The target is the protein component of ribonuclease P, the enzyme that trims precursor transfer RNAs, from Caulobacteraceae. Its binding site spans exposed strands and the neighbouring helices and loops, mixing hydrophobic side chains with many positively charged ones.

Target sequence: MTRIERLTSRPQFLAAAKGMSEARGGVVVQRRDRGDGDPLIGVGFTATRKVGGAVIRNRAKRRLREAARLLIPELGRPGSDYVLIARMGTVDRAWPRLLDDVKWALTRLATPRPPRPDAPVGPSASPAP

Starting binder, a 92-residue miniprotein: EKEKEKEKENDKLAEKMEKKIEKLAKKAGVDLEPEFVDVEVDEDEDGEPWFNVYFEVKGVFFVSVYIGMDEDSEENKKLIADAIKRVKKKLQ

Backbone model:
């Protein structure tokens, strides 16, 4: 069973922000492969101030935390960190729609991206078999 | 009660940082209205704070950055400048 842990530090959030992102309805989801060989999945939650005051922002983050609890075990990529960002529509979005937003974004982020085109390396080494 | 006092302090810090970011954007030649920048104070498990900074124009989310509380740090300036470059590129 894949371990899922909360992201709690600025460096973790900063690194995830440099990864891939998908915006869907009431959420933005960011994903970064850590590249550290650990299958653990990290999940962090933030909210823009446009969501509202602290009570409203905490409620929005709780909604996203519950959605992640339900969806990350099956849709999260092992070895990735995710950040879910609440936006101005998060609190008022009907639960089934918010859940679909998160599911859609996670599904999109689970698809491998094409690697960057690399110039062929002119080998001084033997060709692969 | 103490949470309400902390929220007020954090809102003041966030507004101050928003103004600083607006100045940096103007210096970089990027025309950002104040409402395009959104700042929130967050904290780690030990209660150490940082700023979450978001850039969103006309409902389009561009980037987020996460910067330390030291307004004058070179790291903060670099992270904000890089974010502003990314926003400028997306607006083109």

However plausible they look, all structures and binding effects here are computed, and none is measured. Each mutant is built on and compared with the template, the best design up to that point.

## Positions 39 and 66

Is V39Y/Y66W predicted to bind more strongly than the template? No, far more weakly. In the template, binder Val39 grazes target Arg49, while binder Tyr66 lies against target Phe13, Leu14 and Ala17 and hydrogen-bonds through its backbone to Arg10. Both replacements add bulk, which may crowd the interface, but the mutant has no reliable pose from which to judge.

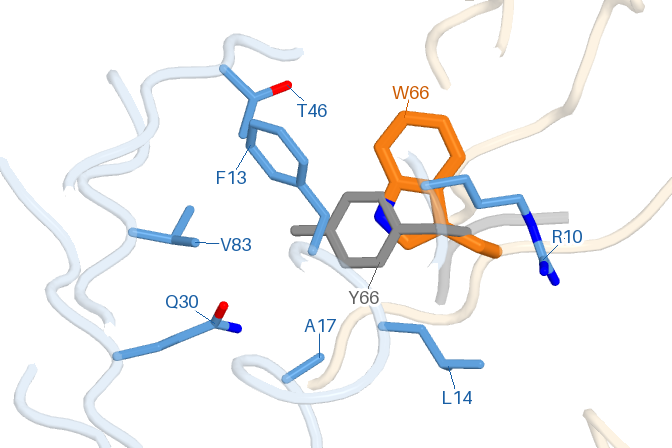
Y66W near target Arg10, Phe13, Leu14 and Ala17, with the old side chain gray, the new one orange and target residues blue. Each close-up shows one of several predicted models, with close polar atoms joined by dashes; the text follows the consensus of the predictions, so the two can differ.

## Positions 38 and 56

How does predicted binding shift, if at all, with D38S/E56T? It drops sharply. Binder Asp38 hydrogen-bonds to the backbone of target Arg49 and Lys50, and serine keeps only the bond to Arg49. Threonine at binder position 56 loses the glutamate's salt bridge to target Arg87. Removing negative charge beside these basic residues probably contributes.

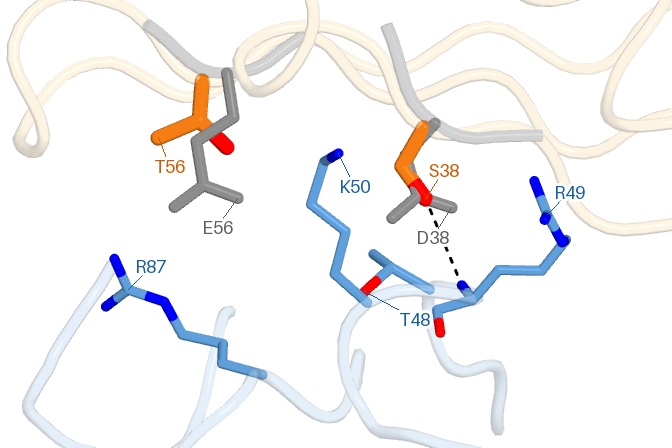
D38S/E56T with target Thr48, Arg49, Lys50 and Arg87.

## Positions 50 and 75

Does W50Y/E75Q weaken modelled binding? Yes, greatly, and no dependable pose emerges. Binder Trp50 rests on target Ser9, Arg10 and Phe13, and binder Glu75 forms a salt bridge with that same arginine. A smaller ring and a neutral amide may together loosen the hold around it.

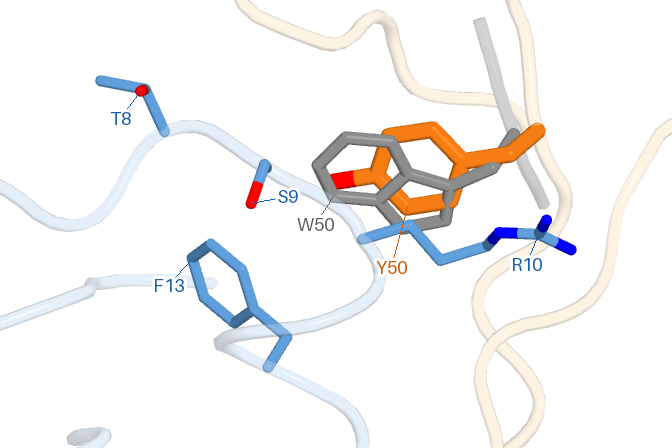
W50Y beside target Thr8, Ser9, Arg10 and Phe13.

## Positions 35 and 54

Is E35Y/Y54W expected to hurt or help binding? It hurts badly. The backbone hydrogen bond from binder loop position 35 to target Lys50 disappears. Binder Trp54 still meets target Thr48 and Ile85, but loses the tyrosine's hydrogen bond to Thr46 and its contact with Ala47. The larger ring may fit this strand surface poorly, though the loop replacement could also be responsible.

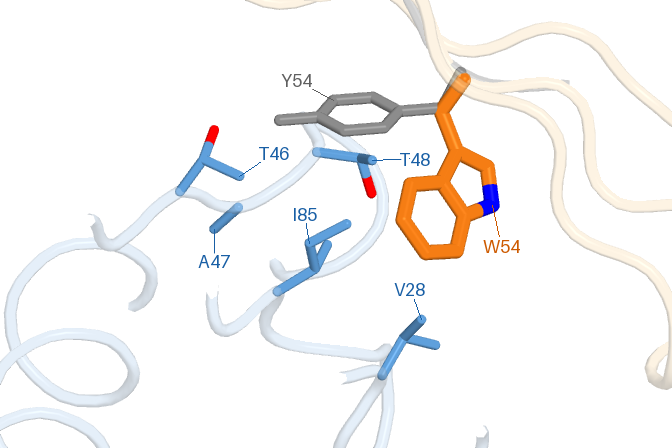
Y54W with target Val28, Thr46, Ala47, Thr48 and Ile85.

## Positions 40, 60 and 68

Is E40N/V60E/G68E a stronger predicted binder than the template? Yes, and it becomes the new template. Where binder Glu40 only skimmed the target, Asn40 hydrogen-bonds to the backbone of target Ala47 and packs against Arg49 and Arg57. Binder Glu68 adds a salt bridge to target Arg10, which glycine cannot make, while Glu60 merely brushes target Ala23. Binder Asp42 and Asn52 also gain hydrogen bonds to target Thr46. The short amide and the new charge pair are both plausible contributors.

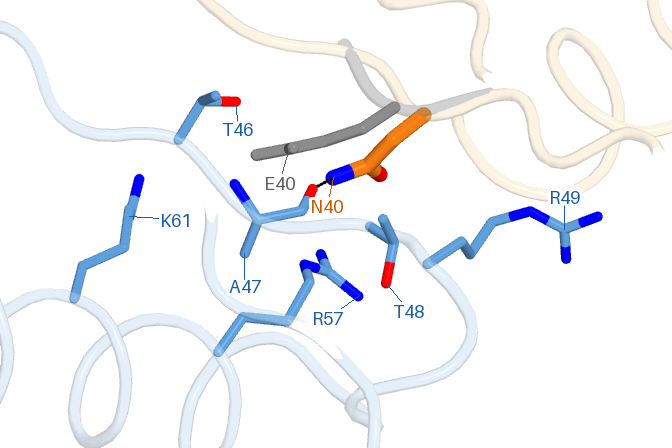
E40N among target Thr46, Ala47, Thr48, Arg49, Arg57 and Lys61.

## Positions 15 and 66

Which way, if any, does E15A/Y66L move computed binding? Steeply downward. Binder position 15 has only marginal contact with target Arg49 in both this template and the mutant. Binder Leu66 keeps target Phe13 and Leu14 but loses Ala17 and the backbone bond to Arg10. The binder shifts, and its Leu79 leaves target Leu14, suggesting that a greasy side chain alone may not stand in for the ring.

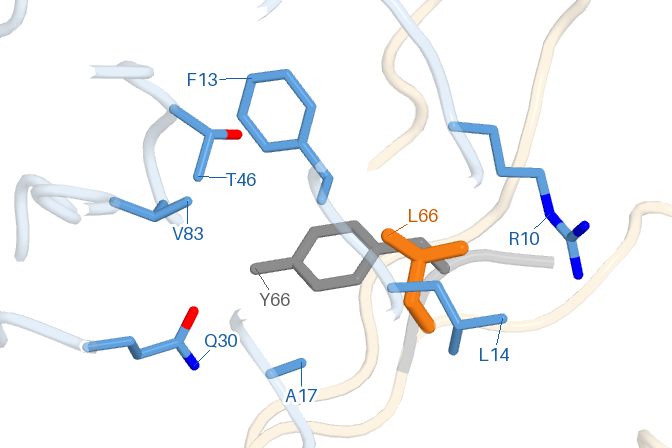
Y66L facing target Arg10, Phe13, Leu14 and Ala17.

## Positions 59 and 75

Does G59A/E75Q weaken predicted binding? Yes, by a wide margin. Binder Ala59 preserves the glycine's backbone bond to target Arg87, while binder Gln75 trades the salt bridge with target Arg10 for a neutral hydrogen bond. Both mutants carrying E75Q fare very poorly, which points toward the charge, although alanine could also strain a loop that suits glycine.

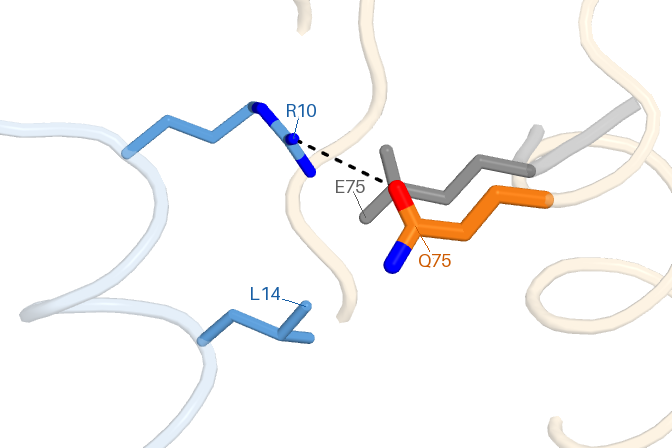
E75Q near target Arg10 and Leu14.

## Positions 4 and 66

Does K4E/Y66R help or hurt in the model? It hurts severely. Binder position 4 makes no lasting contact either way. Binder Arg66 retains most of the tyrosine's contacts and adds a hydrogen bond to target Gln30, but loses Ala17. The pose moves, and binder Tyr54 parts from target Thr46 and Ala47. A flexible, charged chain is probably a poor match for this hydrophobic patch.

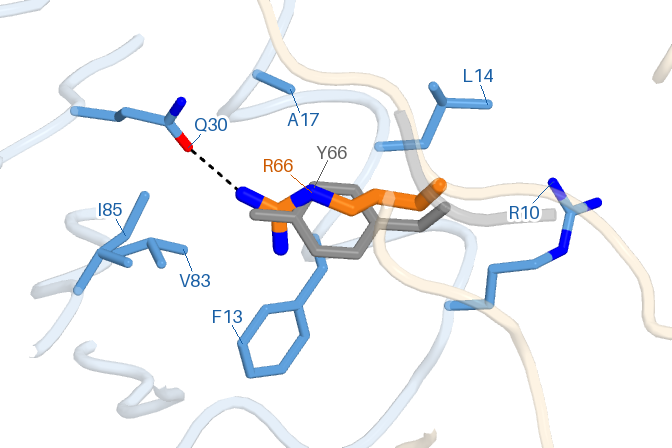
Y66R with target Arg10, Phe13, Leu14, Ala17 and Gln30.

## Positions 39 and 62

Should V39A/F62Q bind more strongly than the template? No, it is predicted to be weaker. Binder position 39 loses the backbone hydrogen bond that it makes to target Arg49 in this template. Binder Phe62 covers target Val28, Thr48 and Ile85, whereas glutamine only grazes Val28 and Arg87. Alanine favors strands less than valine does, and an amide covers greasy surface poorly, so either could matter.

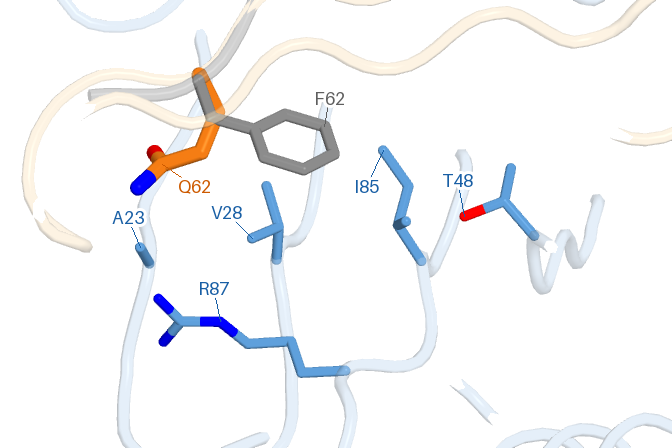
F62Q near target Val28, Thr48, Ile85 and Arg87.

## Positions 7 and 11

What happens to predicted binding with E7D/D11F? It falls. In the binder's first helix, Glu7 touches target Ala54 and hydrogen-bonds to its backbone, while the shorter aspartate makes no steady contact. Binder Phe11 settles against target Arg49, which Asp11 hardly reached, but binder Asn40 loses target Arg57. The new packing apparently fails to offset the losses.

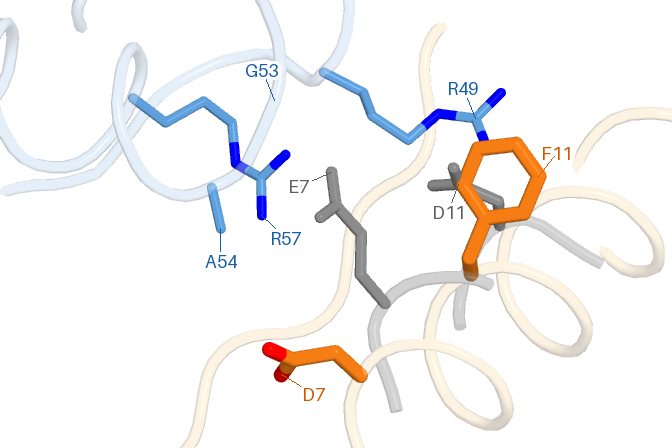
E7D/D11F with target Arg49, Gly53, Ala54 and Arg57.

## Positions 7 and 54

Does E7N/Y54F weaken computed binding? No, it strengthens it, and this mutant becomes the template. Binder Asn7 stays against target Ala54 without the hydrogen bond. Binder Phe54 gives up the bond to target Thr46 but still packs on Ala47, Thr48 and Ile85, so the ring seems to matter more than the hydroxyl. Elsewhere, binder Asp11 gains a salt bridge to target Arg57, and binder Val37 a backbone bond to target Lys50, which may explain the gain.

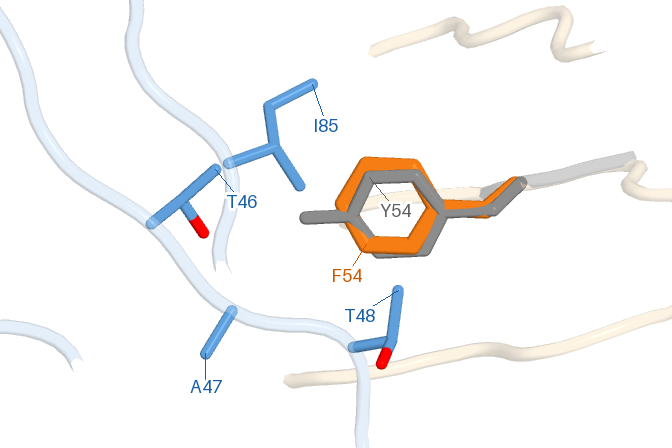
Y54F against target Thr46, Ala47, Thr48 and Ile85.

## Positions 36 and 52

Is F36M/N52A predicted to hurt or help? It helps, and both replacements join the template. Binder Met36 brushes target Lys50, where phenylalanine had no steady contact, and binder Ala52 gives up the asparagine's hydrogen bond to target Thr46. Binder Phe61 takes over from Phe62 on target Val28 and also meets Ile85, while binder Asp42 loses a salt bridge to target Lys61. These mixed changes do not clearly explain the improvement.

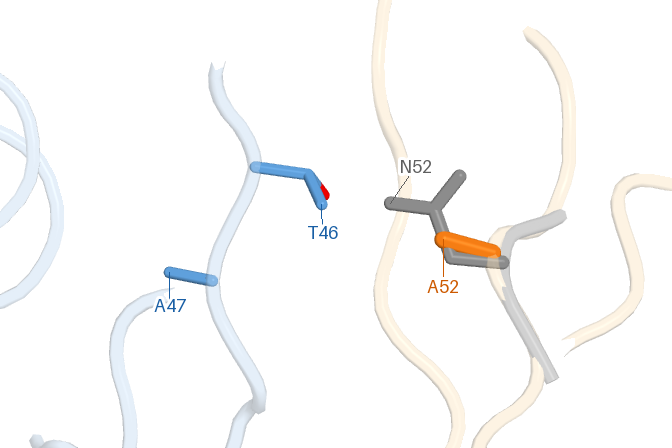
N52A beside target Thr46 and Ala47.

## Positions 42 and 50

Is D42S/W50S a stronger binder in the model? No, a much weaker one. Binder Ser42 loses the aspartate's hydrogen bond to target Thr46, and binder Ser50 barely reaches target Arg10, leaving the tryptophan's patch on Ser9 and Phe13 uncovered. Binder Phe61 also leaves target Val28 and Ile85. New polar contacts with target Lys50 evidently cannot make up for so much lost packing.

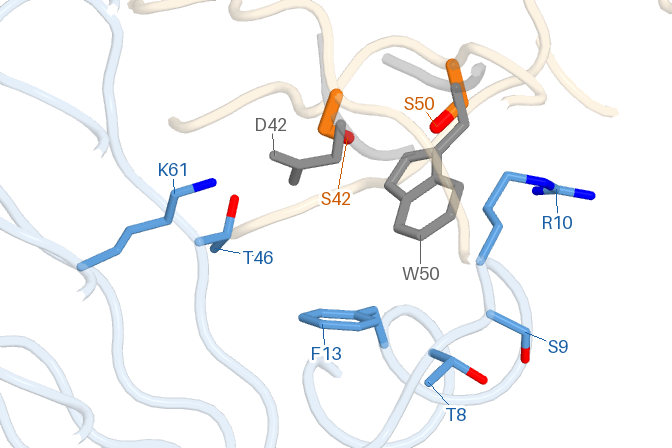
D42S/W50S with target Ser9, Arg10, Phe13 and Thr46.

## Positions 45, 50 and 66

How does expected binding shift with E45R/W50N/Y66Q? It plunges, and the binder finds no convincing placement. In the template, binder Glu45 touches target Thr8, while binder Trp50 and Tyr66 both meet target Phe13. Swapping both rings for amides probably removes important packing, and the arginine brings positive charge toward an already basic site.

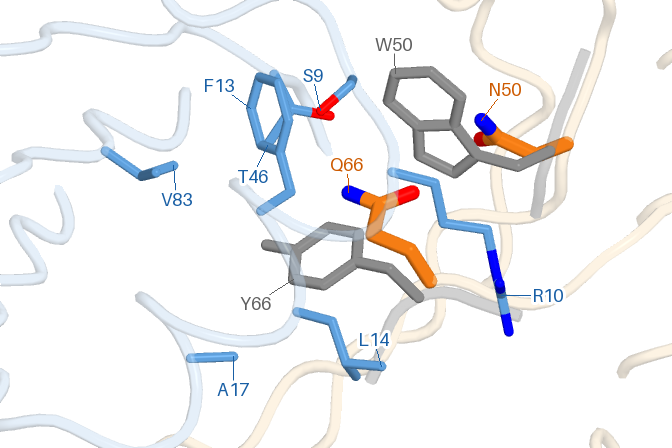
W50N/Y66Q near target Ser9, Arg10, Phe13, Leu14 and Ala17.

## Positions 9 and 46

Does E9R/D46K weaken predicted binding? No, it looks about the same, and the template stays. Neither binder position holds a steady target contact before or after, though binder Glu56 picks up a salt bridge with target Lys50. Charge reversals seem tolerable at these noncontacting positions.

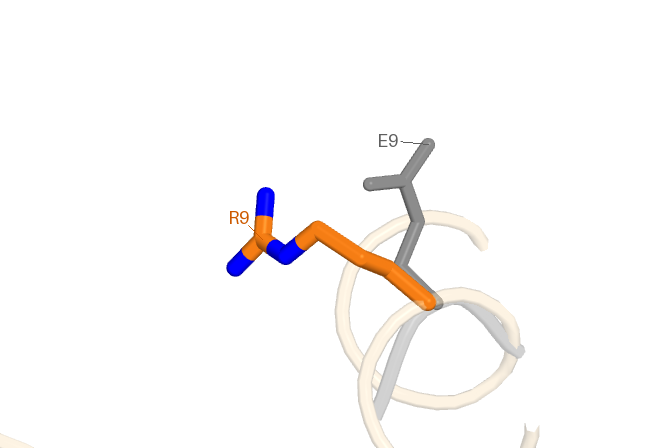
E9R, with no target residue close enough to be drawn.

## Positions 13 and 45

Does L13D/E45D hurt or help modelled binding? Neither appreciably, so the template is retained. Binder position 13 makes no steady target contact as leucine or aspartate. Binder Asp45 keeps both the glutamate's charge and its contact with target Thr8, so little changes at the interface.

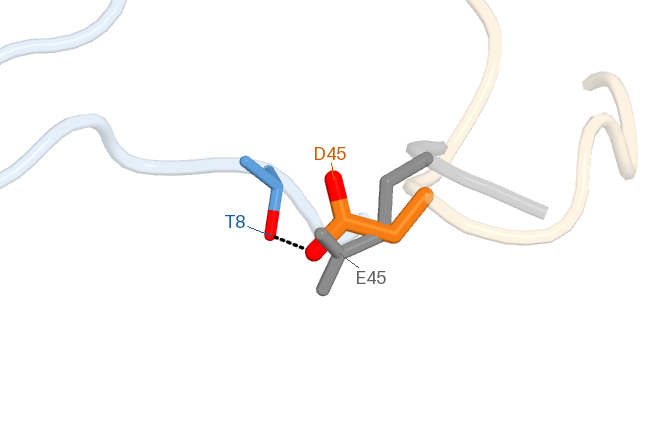
E45D next to target Thr8.

## What the predictions favor

The best design carries E7N/F36M/E40N/N52A/Y54F/V60E/G68E. It is predicted to bind far better than the start, with a confidently modelled interface.

Final sequence: EKEKEKNKENDKLAEKMEKKIEKLAKKAGVDLEPEMVDVNVDEDEDGEPWFAVFFEVKGEFFVSVYIEMDEDSEENKKLIADAIKRVKKKLQ

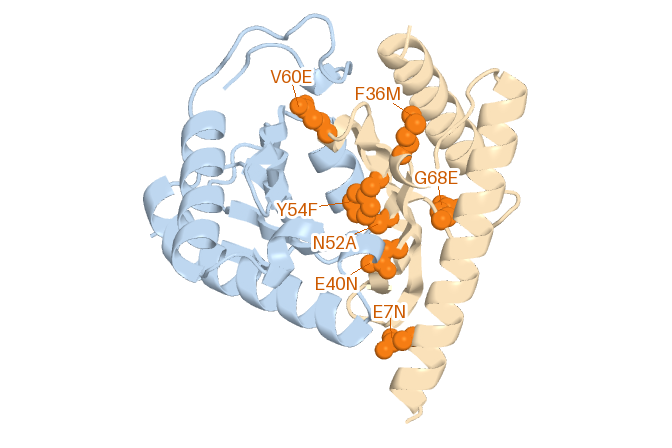
The final complex, with the target pale blue, the binder pale orange and side chains that differ from the start as orange spheres.

Every mutant combines replacements, so preferences at single positions are inferences. The predictions favor aromatic rings on two patches. Binder Trp50 and Tyr66, supported by Leu79, cover the target helix bearing Arg10, Phe13 and Leu14. Binder Phe54 and Phe61 cover the target strands around Val28, Thr46 and Ile85.

Acidic side chains suit the surrounding arginines: binder Glu68 and Glu75 pair with target Arg10, binder Asp11 with target Arg57, and binder Glu15 and Glu18 with target Arg49. Along the binder's first strand, Asp38, the Val39 backbone, Asn40 and Asp42 supply hydrogen bonds to the target stretch from Thr46 to Lys50.

The models argue against replacing binder Trp50 or Tyr66, enlarging the ring at 54, making position 62 polar, swapping out Val39, or neutralizing Asp38, Asp42 or Glu75. Noncontacting binder positions such as 9, 13 and 46 appear to leave more freedom.